# Side-chain changes in a minibinder against a YdhR family protein

The target is a YdhR family protein from Actinomycetota.

Target sequence: MRAVIVWWDLDDSGQTIASLREFLRDEAVDRFAKVPGLRLKVWISDERANRWGAVLLWESAEAAATPVPARAAELIGYPPAHKYTFDVEATTEGDYDIAQLARLGLAFTVPSD

Starting minibinder, 71 residues: MDLENMSLEELLEYYQDRLREYYENVAKPRGNEFAAEILNLFLKLPFKSKKTIRQYIEFYFPDFAAAFFSR

Predicted starting complex, target first:
């Protein structure tokens, strides 16, 4: 299981956090819900730094290597400047009891065969 | 190695050709519905630097990037 953190600096874009929030609501959430092997996507921003980005939780390195929707890069006009990739050691959910998102990662993976 | 000596346009054309081959031989046979979209976007984005070309490929074509950007 892989975690990916990405973001843009929007300073050179015609897009703003507000316009990208509209894109998120109208298009991006539905598009990313269809991405094979994507367990969770968290869209993130920082108004002080003028940043837009996401945290992605992937089932495997193979899933994380597959093509994903590129509409954010099209709207912003350039690719994300920052990408950081991590192995997921473990996950937990708070009091939400979302079993499909709890106790994932290397700490809970048993060798098959 | 000679990639470092290419102009921006030469490097872009080089990766356009490599990514078309990747699409036909890898992504299209796998049936990924976003692969054509991200290739078409690469062909039309006005890349202003070699760095942004690399960033696009690393983000949208990560397995291709792993083979070609092993540093």

The site lies mainly along target residues Ala64 to Lys83, a stretch rich in proline and alanine. It includes a loop from Thr66 to Ala70, a short helix carrying Ala73 and Glu74, a loop from Gly77 to Pro80, and a strand carrying Ala81 and Lys83. Target Val6, Arg31 and Val35 lie nearby.

Nothing here is measured in a lab: all structures and outcomes are computed. Each candidate is made from the baseline, the best design so far, and compared with it. Changed residues always belong to the binder.

## 1. Phe34→Tyr

Phe34, in the binder's second helix, rests against target Val35, Pro67, Val68 and Pro69. Predicted binding deteriorates after the change, so the starting design remains the baseline.

The candidate cannot be placed reliably on the target. Tyrosine adds only a hydroxyl, which may be costly to bury among these nonpolar side chains.

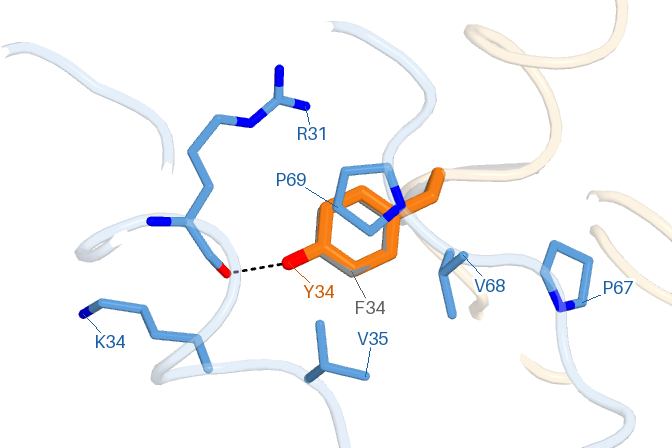
Phe34→Tyr near target Val35, Pro67, Val68 and Pro69, with the old side chain in gray, the new one in orange and target residues in blue. Each close-up shows one of several predicted models, with close polar atoms joined by dashes; only those that persist from model to model count as bonds in the text.

## 2. Asn32→Trp

Asn32, in a binder loop, touches target Pro67 and hydrogen-bonds to its backbone. In predicted binding against the baseline, the advantage goes to the candidate, and Trp32 is carried forward.

Trp32 lies against target Thr66 and Pro67. The hydrogen bond is gone, and binder Ile38 loses contact with target Ala70. The broad indole ring probably covers enough of the target loop to outweigh those losses.

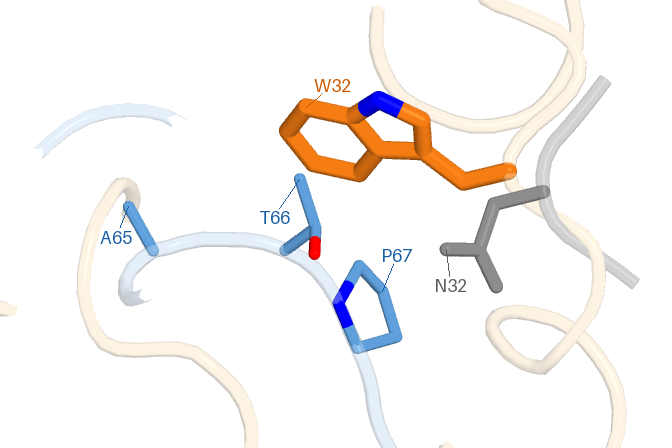
Asn32→Trp beside target Ala65, Thr66 and Pro67.

## 3. Phe34→Ile

A branched aliphatic side chain replaces the ring that meets target Val35 and Pro67 through Pro69. For this candidate, predicted affinity falls sharply relative to the baseline. Phe34 stays.

No dependable bound arrangement emerges. Isoleucine is also hydrophobic, so the position seems to need the reach or flat shape of phenylalanine as well as its nonpolar character.

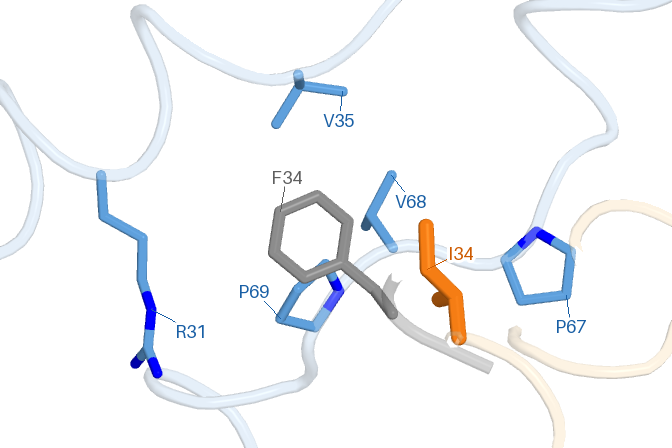
Phe34→Ile with target Arg31, Val35 and Pro67 through Pro69.

## 4. Tyr60→Met

Tyr60, in the binder's third helix, contacts target Val68, Ala70 and Ala73. The change is predicted to destabilize the complex greatly and is dropped.

The position of this candidate on the target is uncertain. A rigid ring plausibly fills the space beside these small target side chains better than a slender, flexible methionine can.

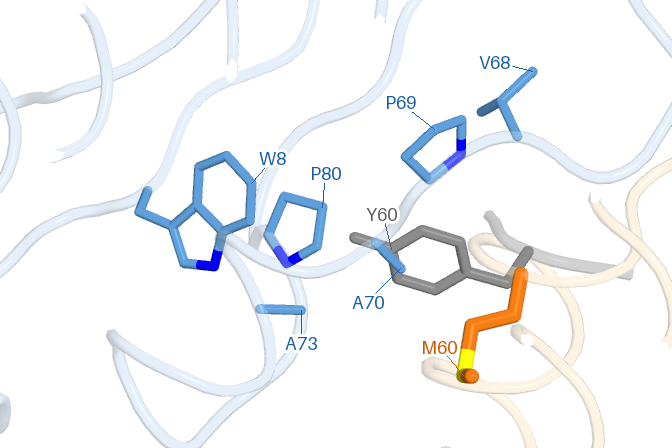
Tyr60→Met among target Trp8, Val68, Ala70 and Ala73.

## 5. Leu45→His

Leu45 sits in the loop after the binder's second helix, against target Gly77. In silico, the candidate's affinity declines steeply relative to the baseline, which keeps Leu45.

There is no trustworthy model of the new contacts. Glycine leaves its backbone open to close packing, and the more polar histidine may make a poorer cover for it than leucine.

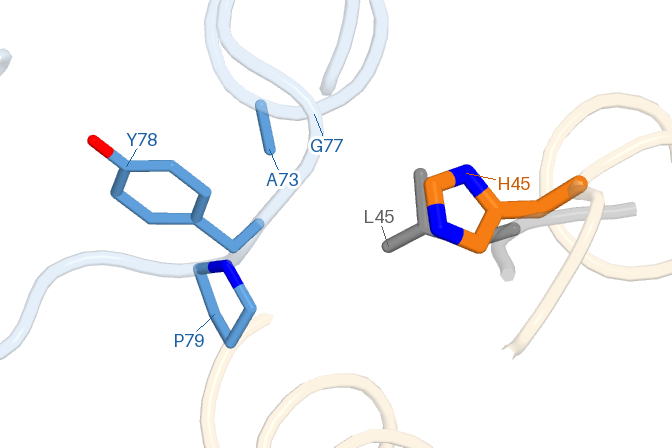
Leu45→His near target Ala73, Gly77, Tyr78 and Pro79.

## 6. Gln55→Met

Gln55, in the third helix, lies against target Pro79 and Ala81. The change leaves a design that is expected to bind more weakly, and it is not kept.

The complex is too uncertain to inspect. In the starting design, Gln55 also hydrogen-bonds to the backbone of target Ala81, which hints that a polar amide suits this spot better than a thioether.

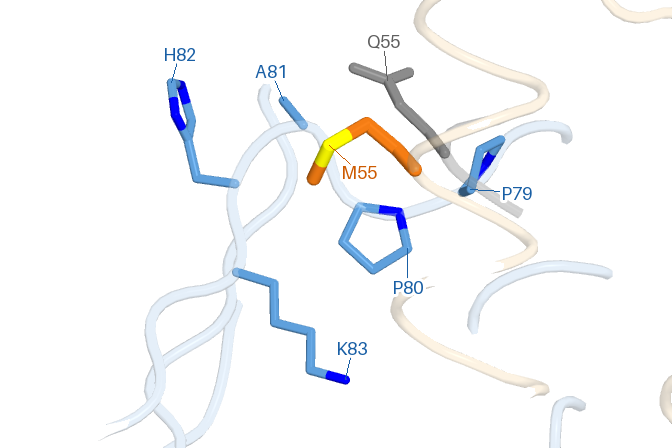
Gln55→Met alongside target Pro79 through Lys83.

## 7. Leu41→Ile

Leu41, in the second helix, touches target Ala70, Ala73 and Glu74. Modelled binding improves after the change, and this candidate becomes the baseline.

Ile41 still meets target Ala70 and Glu74 but no longer Ala73. One helical turn away, binder Glu37 gains a hydrogen bond to the backbone of target Arg71. Branching closer to the backbone may let the binder helix settle more comfortably against the target.

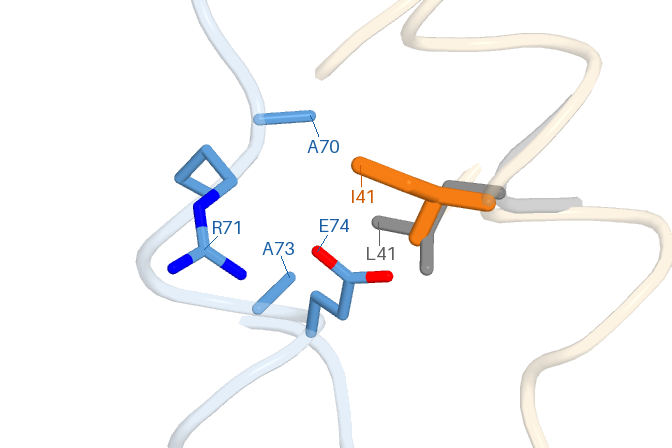
Leu41→Ile facing target Ala70, Arg71, Ala73 and Glu74.

## 8. Trp32→Asn and Leu45→Ala

Both positions are in binder loops, where Trp32 covers target Thr66 and Pro67 and Leu45 meets target Gly77. In computed binding, the advantage goes to the baseline by a wide margin. Neither change is kept.

The prediction offers no reliable placement. Both substitutions remove nonpolar surface, a likely cause of the loss, but their separate shares cannot be told apart.

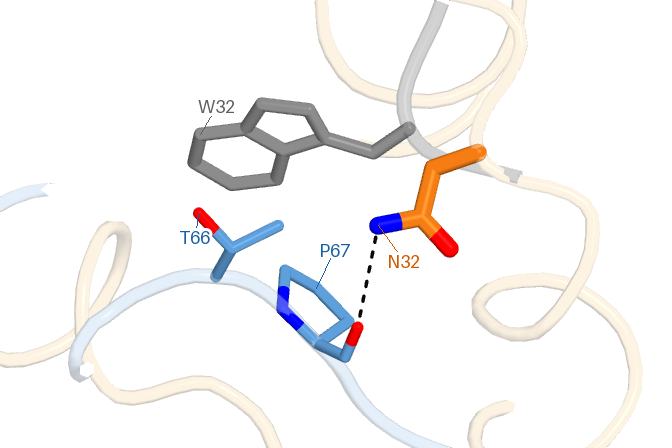
Trp32→Asn beside target Thr66 and Pro67.

## 9. Thr52→Gln

Thr52, early in the third helix, contacts target Pro79. For this candidate, predicted affinity rises, and Gln52 joins the baseline.

Gln52 touches the same proline. Elsewhere, binder Phe47 now reaches target Pro79, and binder Ile38 regains target Ala70. Glutamine is longer than threonine and generally better suited to a helix, so it may improve how the neighboring residues sit.

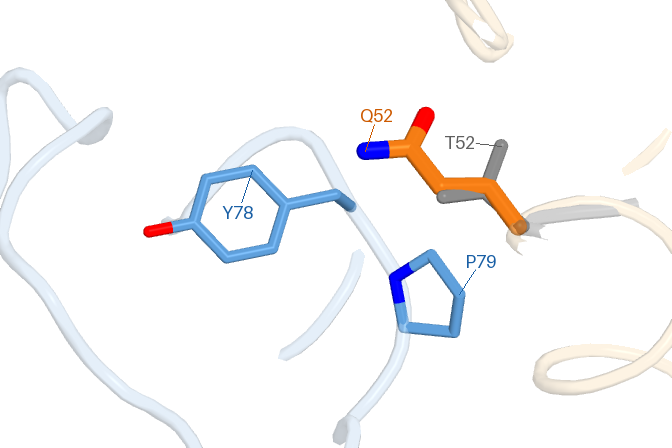
Thr52→Gln next to target Tyr78 and Pro79.

## 10. Glu58→Lys and Phe59→Ile

In the third helix, Glu58 hydrogen-bonds through its backbone to target Lys83, while Phe59 contacts target Val6, Pro80 and Lys83. Together the changes leave the predicted stability of the complex about the same. The baseline is retained.

Lys58 keeps the hydrogen bond, which does not involve its side chain. Ile59 holds target Pro80 and Lys83 but loses Val6. Binder Gln55 gains a hydrogen bond to the backbone of target Pro80, while binder Phe47 loses target Pro79. Both positions appear tolerant, although opposing effects could be cancelling.

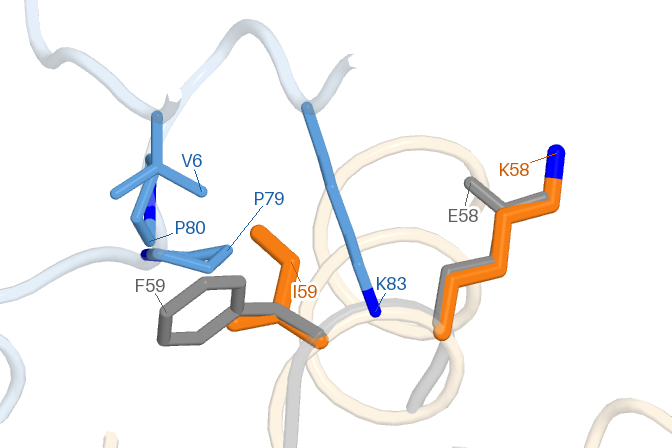
Glu58→Lys and Phe59→Ile with target Val6, Pro79, Pro80 and Lys83.

## 11. Ile41→Ala

Ile41 rests on target Ala70 and Glu74. In silico, the candidate's affinity declines relative to the baseline, so Ile41 stays.

Ala41 reaches only target Glu74. Binder Glu37 now touches target Pro69 and comes close to the like charge of target Glu74. Lost packing and charge repulsion could both contribute.

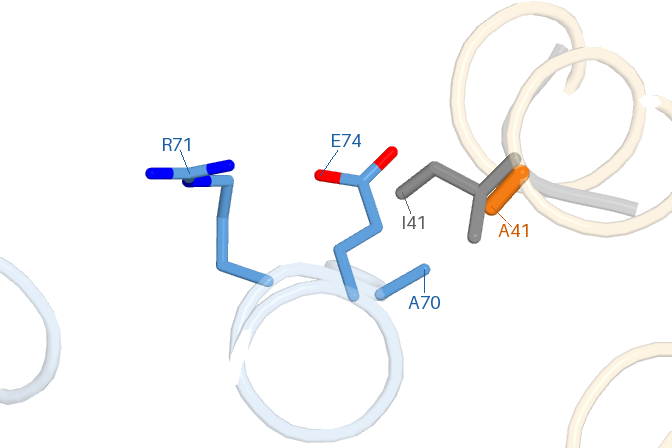
Ile41→Ala opposite target Ala70, Arg71 and Glu74.

## 12. Trp32→Asn and Lys51→Gln

Trp32 lies over target Thr66 and Pro67, whereas Lys51, in the third helix, has no consistent contact with the target. The pair of changes leaves a weaker predicted binder and is set aside.

Asn32 touches only target Pro67, and Gln51 likewise finds no steady partner. Loss of the indole is the likelier cause, in line with candidate 2, though an effect of removing the lysine's charge cannot be excluded.

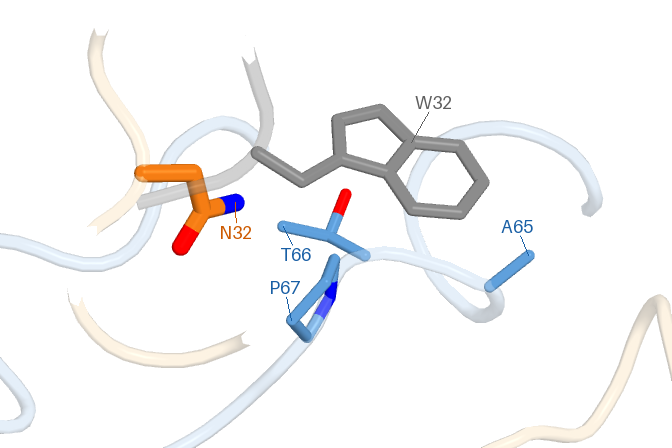
Trp32→Asn near target Ala65, Thr66 and Pro67.

## 13. Phe34→Tyr

In the current baseline, Phe34 contacts target Arg31 as well as Val35 and Pro67 through Pro69. Predicted binding deteriorates severely after the change, and Phe34 is retained.

As in candidate 1, no convincing complex results. The changes adopted since then do not appear to make this snug, largely nonpolar patch any more accepting of a hydroxyl.

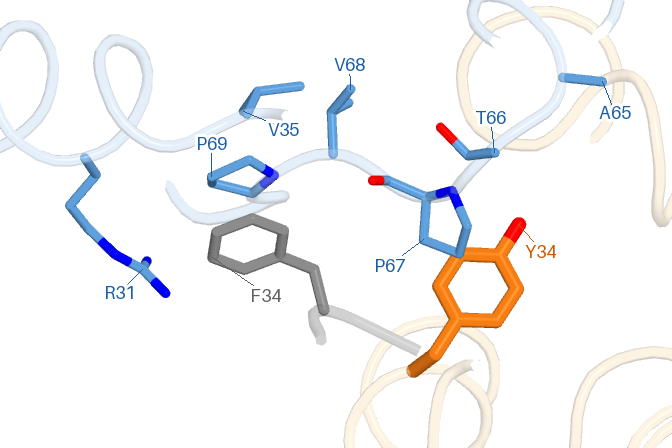
Phe34→Tyr, with the candidate overlaid on the earlier design's pose, near target Arg31, Val35 and Pro67 through Pro69.

## 14. Pro46→Leu and Tyr60→Val

Pro46, in a binder loop, only grazes target Gly77, while Tyr60 sits against target Val68, Ala70 and Ala73. In predicted binding, the advantage lies heavily with the baseline, and both changes are dropped.

The new contacts cannot be read with confidence. Losing the ring at position 60 would fit candidate 4, but replacing proline may also loosen the loop that carries binder Leu45.

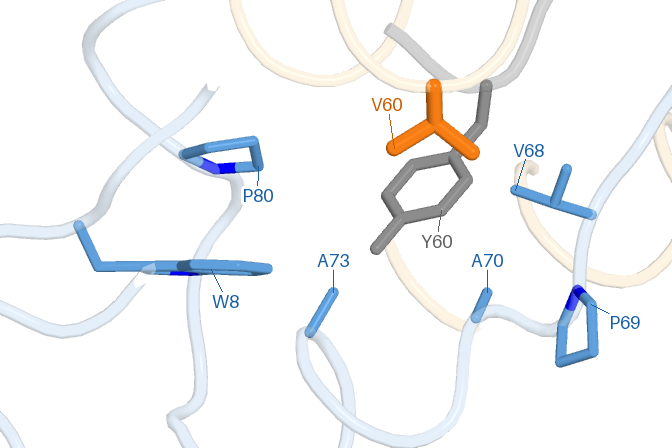
Tyr60→Val, with the candidate superposed on the earlier design's pose, among target Trp8, Val68, Ala70 and Ala73.

## 15. Gln52→Glu

Gln52 lies against target Pro79, and glutamate offers nearly the same shape with a negative charge. For this candidate, computed affinity falls relative to the baseline. Gln52 stays.

Glu52 still touches target Pro79, so the contacts do not explain the decline. One possibility is the cost of partly shielding a charge from water.

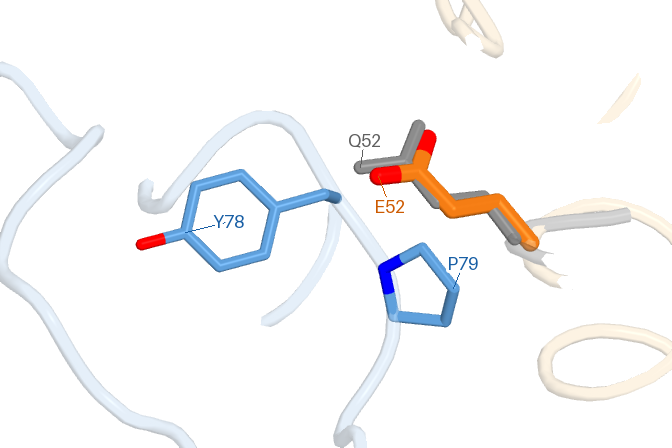
Gln52→Glu beside target Tyr78 and Pro79.

## 16. Ile38→Asp and Phe59→Glu

Ile38, in the second helix, contacts target Pro67 and Ala70. Phe59, in the third, contacts target Val6, Pro80 and Lys83. The changes are predicted to stabilize the complex, and both enter the baseline.

Asp38 touches target Ala70 and hydrogen-bonds to its backbone. Glu59 stays against target Pro80 and forms a salt bridge with Lys83. Binder Tyr56 now reaches target Ala70 and Ala73, and binder Tyr60 adds target Pro69, while binder Glu37 loses its hydrogen bonds to the backbone of target Ala70 and Arg71.

Each carboxylate finds a polar partner, which, with the extra tyrosine packing, probably repays the lost hydrophobic contact. Neither change can be credited alone.

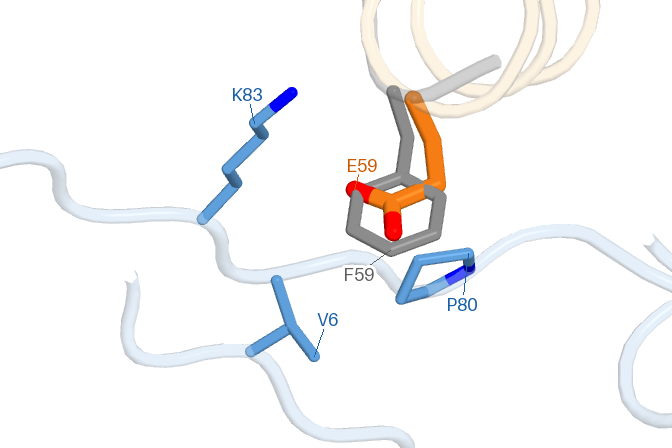
Phe59→Glu with target Val6, Pro80 and Lys83.

## The resulting design

Candidate 16 is the best overall, carrying Asn32→Trp, Ile38→Asp, Leu41→Ile, Thr52→Gln and Phe59→Glu. Its predicted binding is far better than that of the starting design, and its interface is modelled with confidence.

Final sequence: MDLENMSLEELLEYYQDRLREYYENVAKPRGWEFAAEDLNIFLKLPFKSKKQIRQYIEEYFPDFAAAFFSR

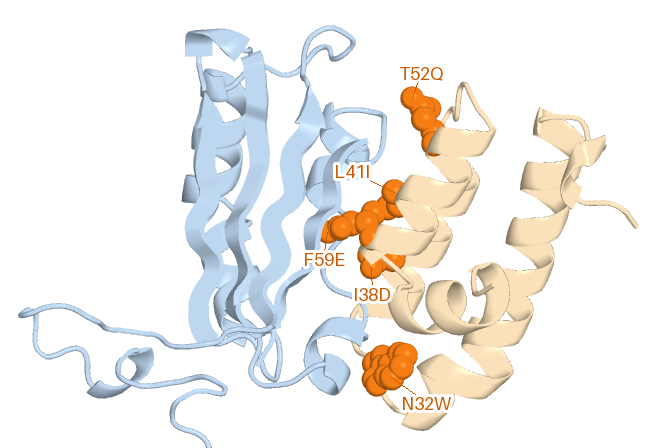
The whole final complex, with the target in pale blue, the binder in pale orange and the side chains that differ from the start as orange spheres.

## What this target wants from a binder

The predictions favor aromatic side chains around the target loop from Thr66 to Ala70: tryptophan at binder position 32, phenylalanine at 34 and tyrosine at 60. They also favor aliphatic packing, with binder Ile41 against target Ala70 and Glu74 and binder Leu45 over target Gly77. Beside target Pro79, neutral glutamines fare best among the residues tried at binder positions 52 and 55.

Acidic side chains appear to suit places where a partner is available. Binder Glu37 pairs with target Arg31, though it is never varied. Binder Asp38 and Glu59, favored as a pair, engage the backbone of target Ala70 and the charge of target Lys83, respectively. Binder position 58 interacts through its backbone and may be freer to vary.

The predictions argue against a hydroxyl at binder position 34, removing the ring at 32, 34 or 60, and shrinking 41 to alanine. They also disfavor histidine at 45, glutamate at 52 and methionine at 55.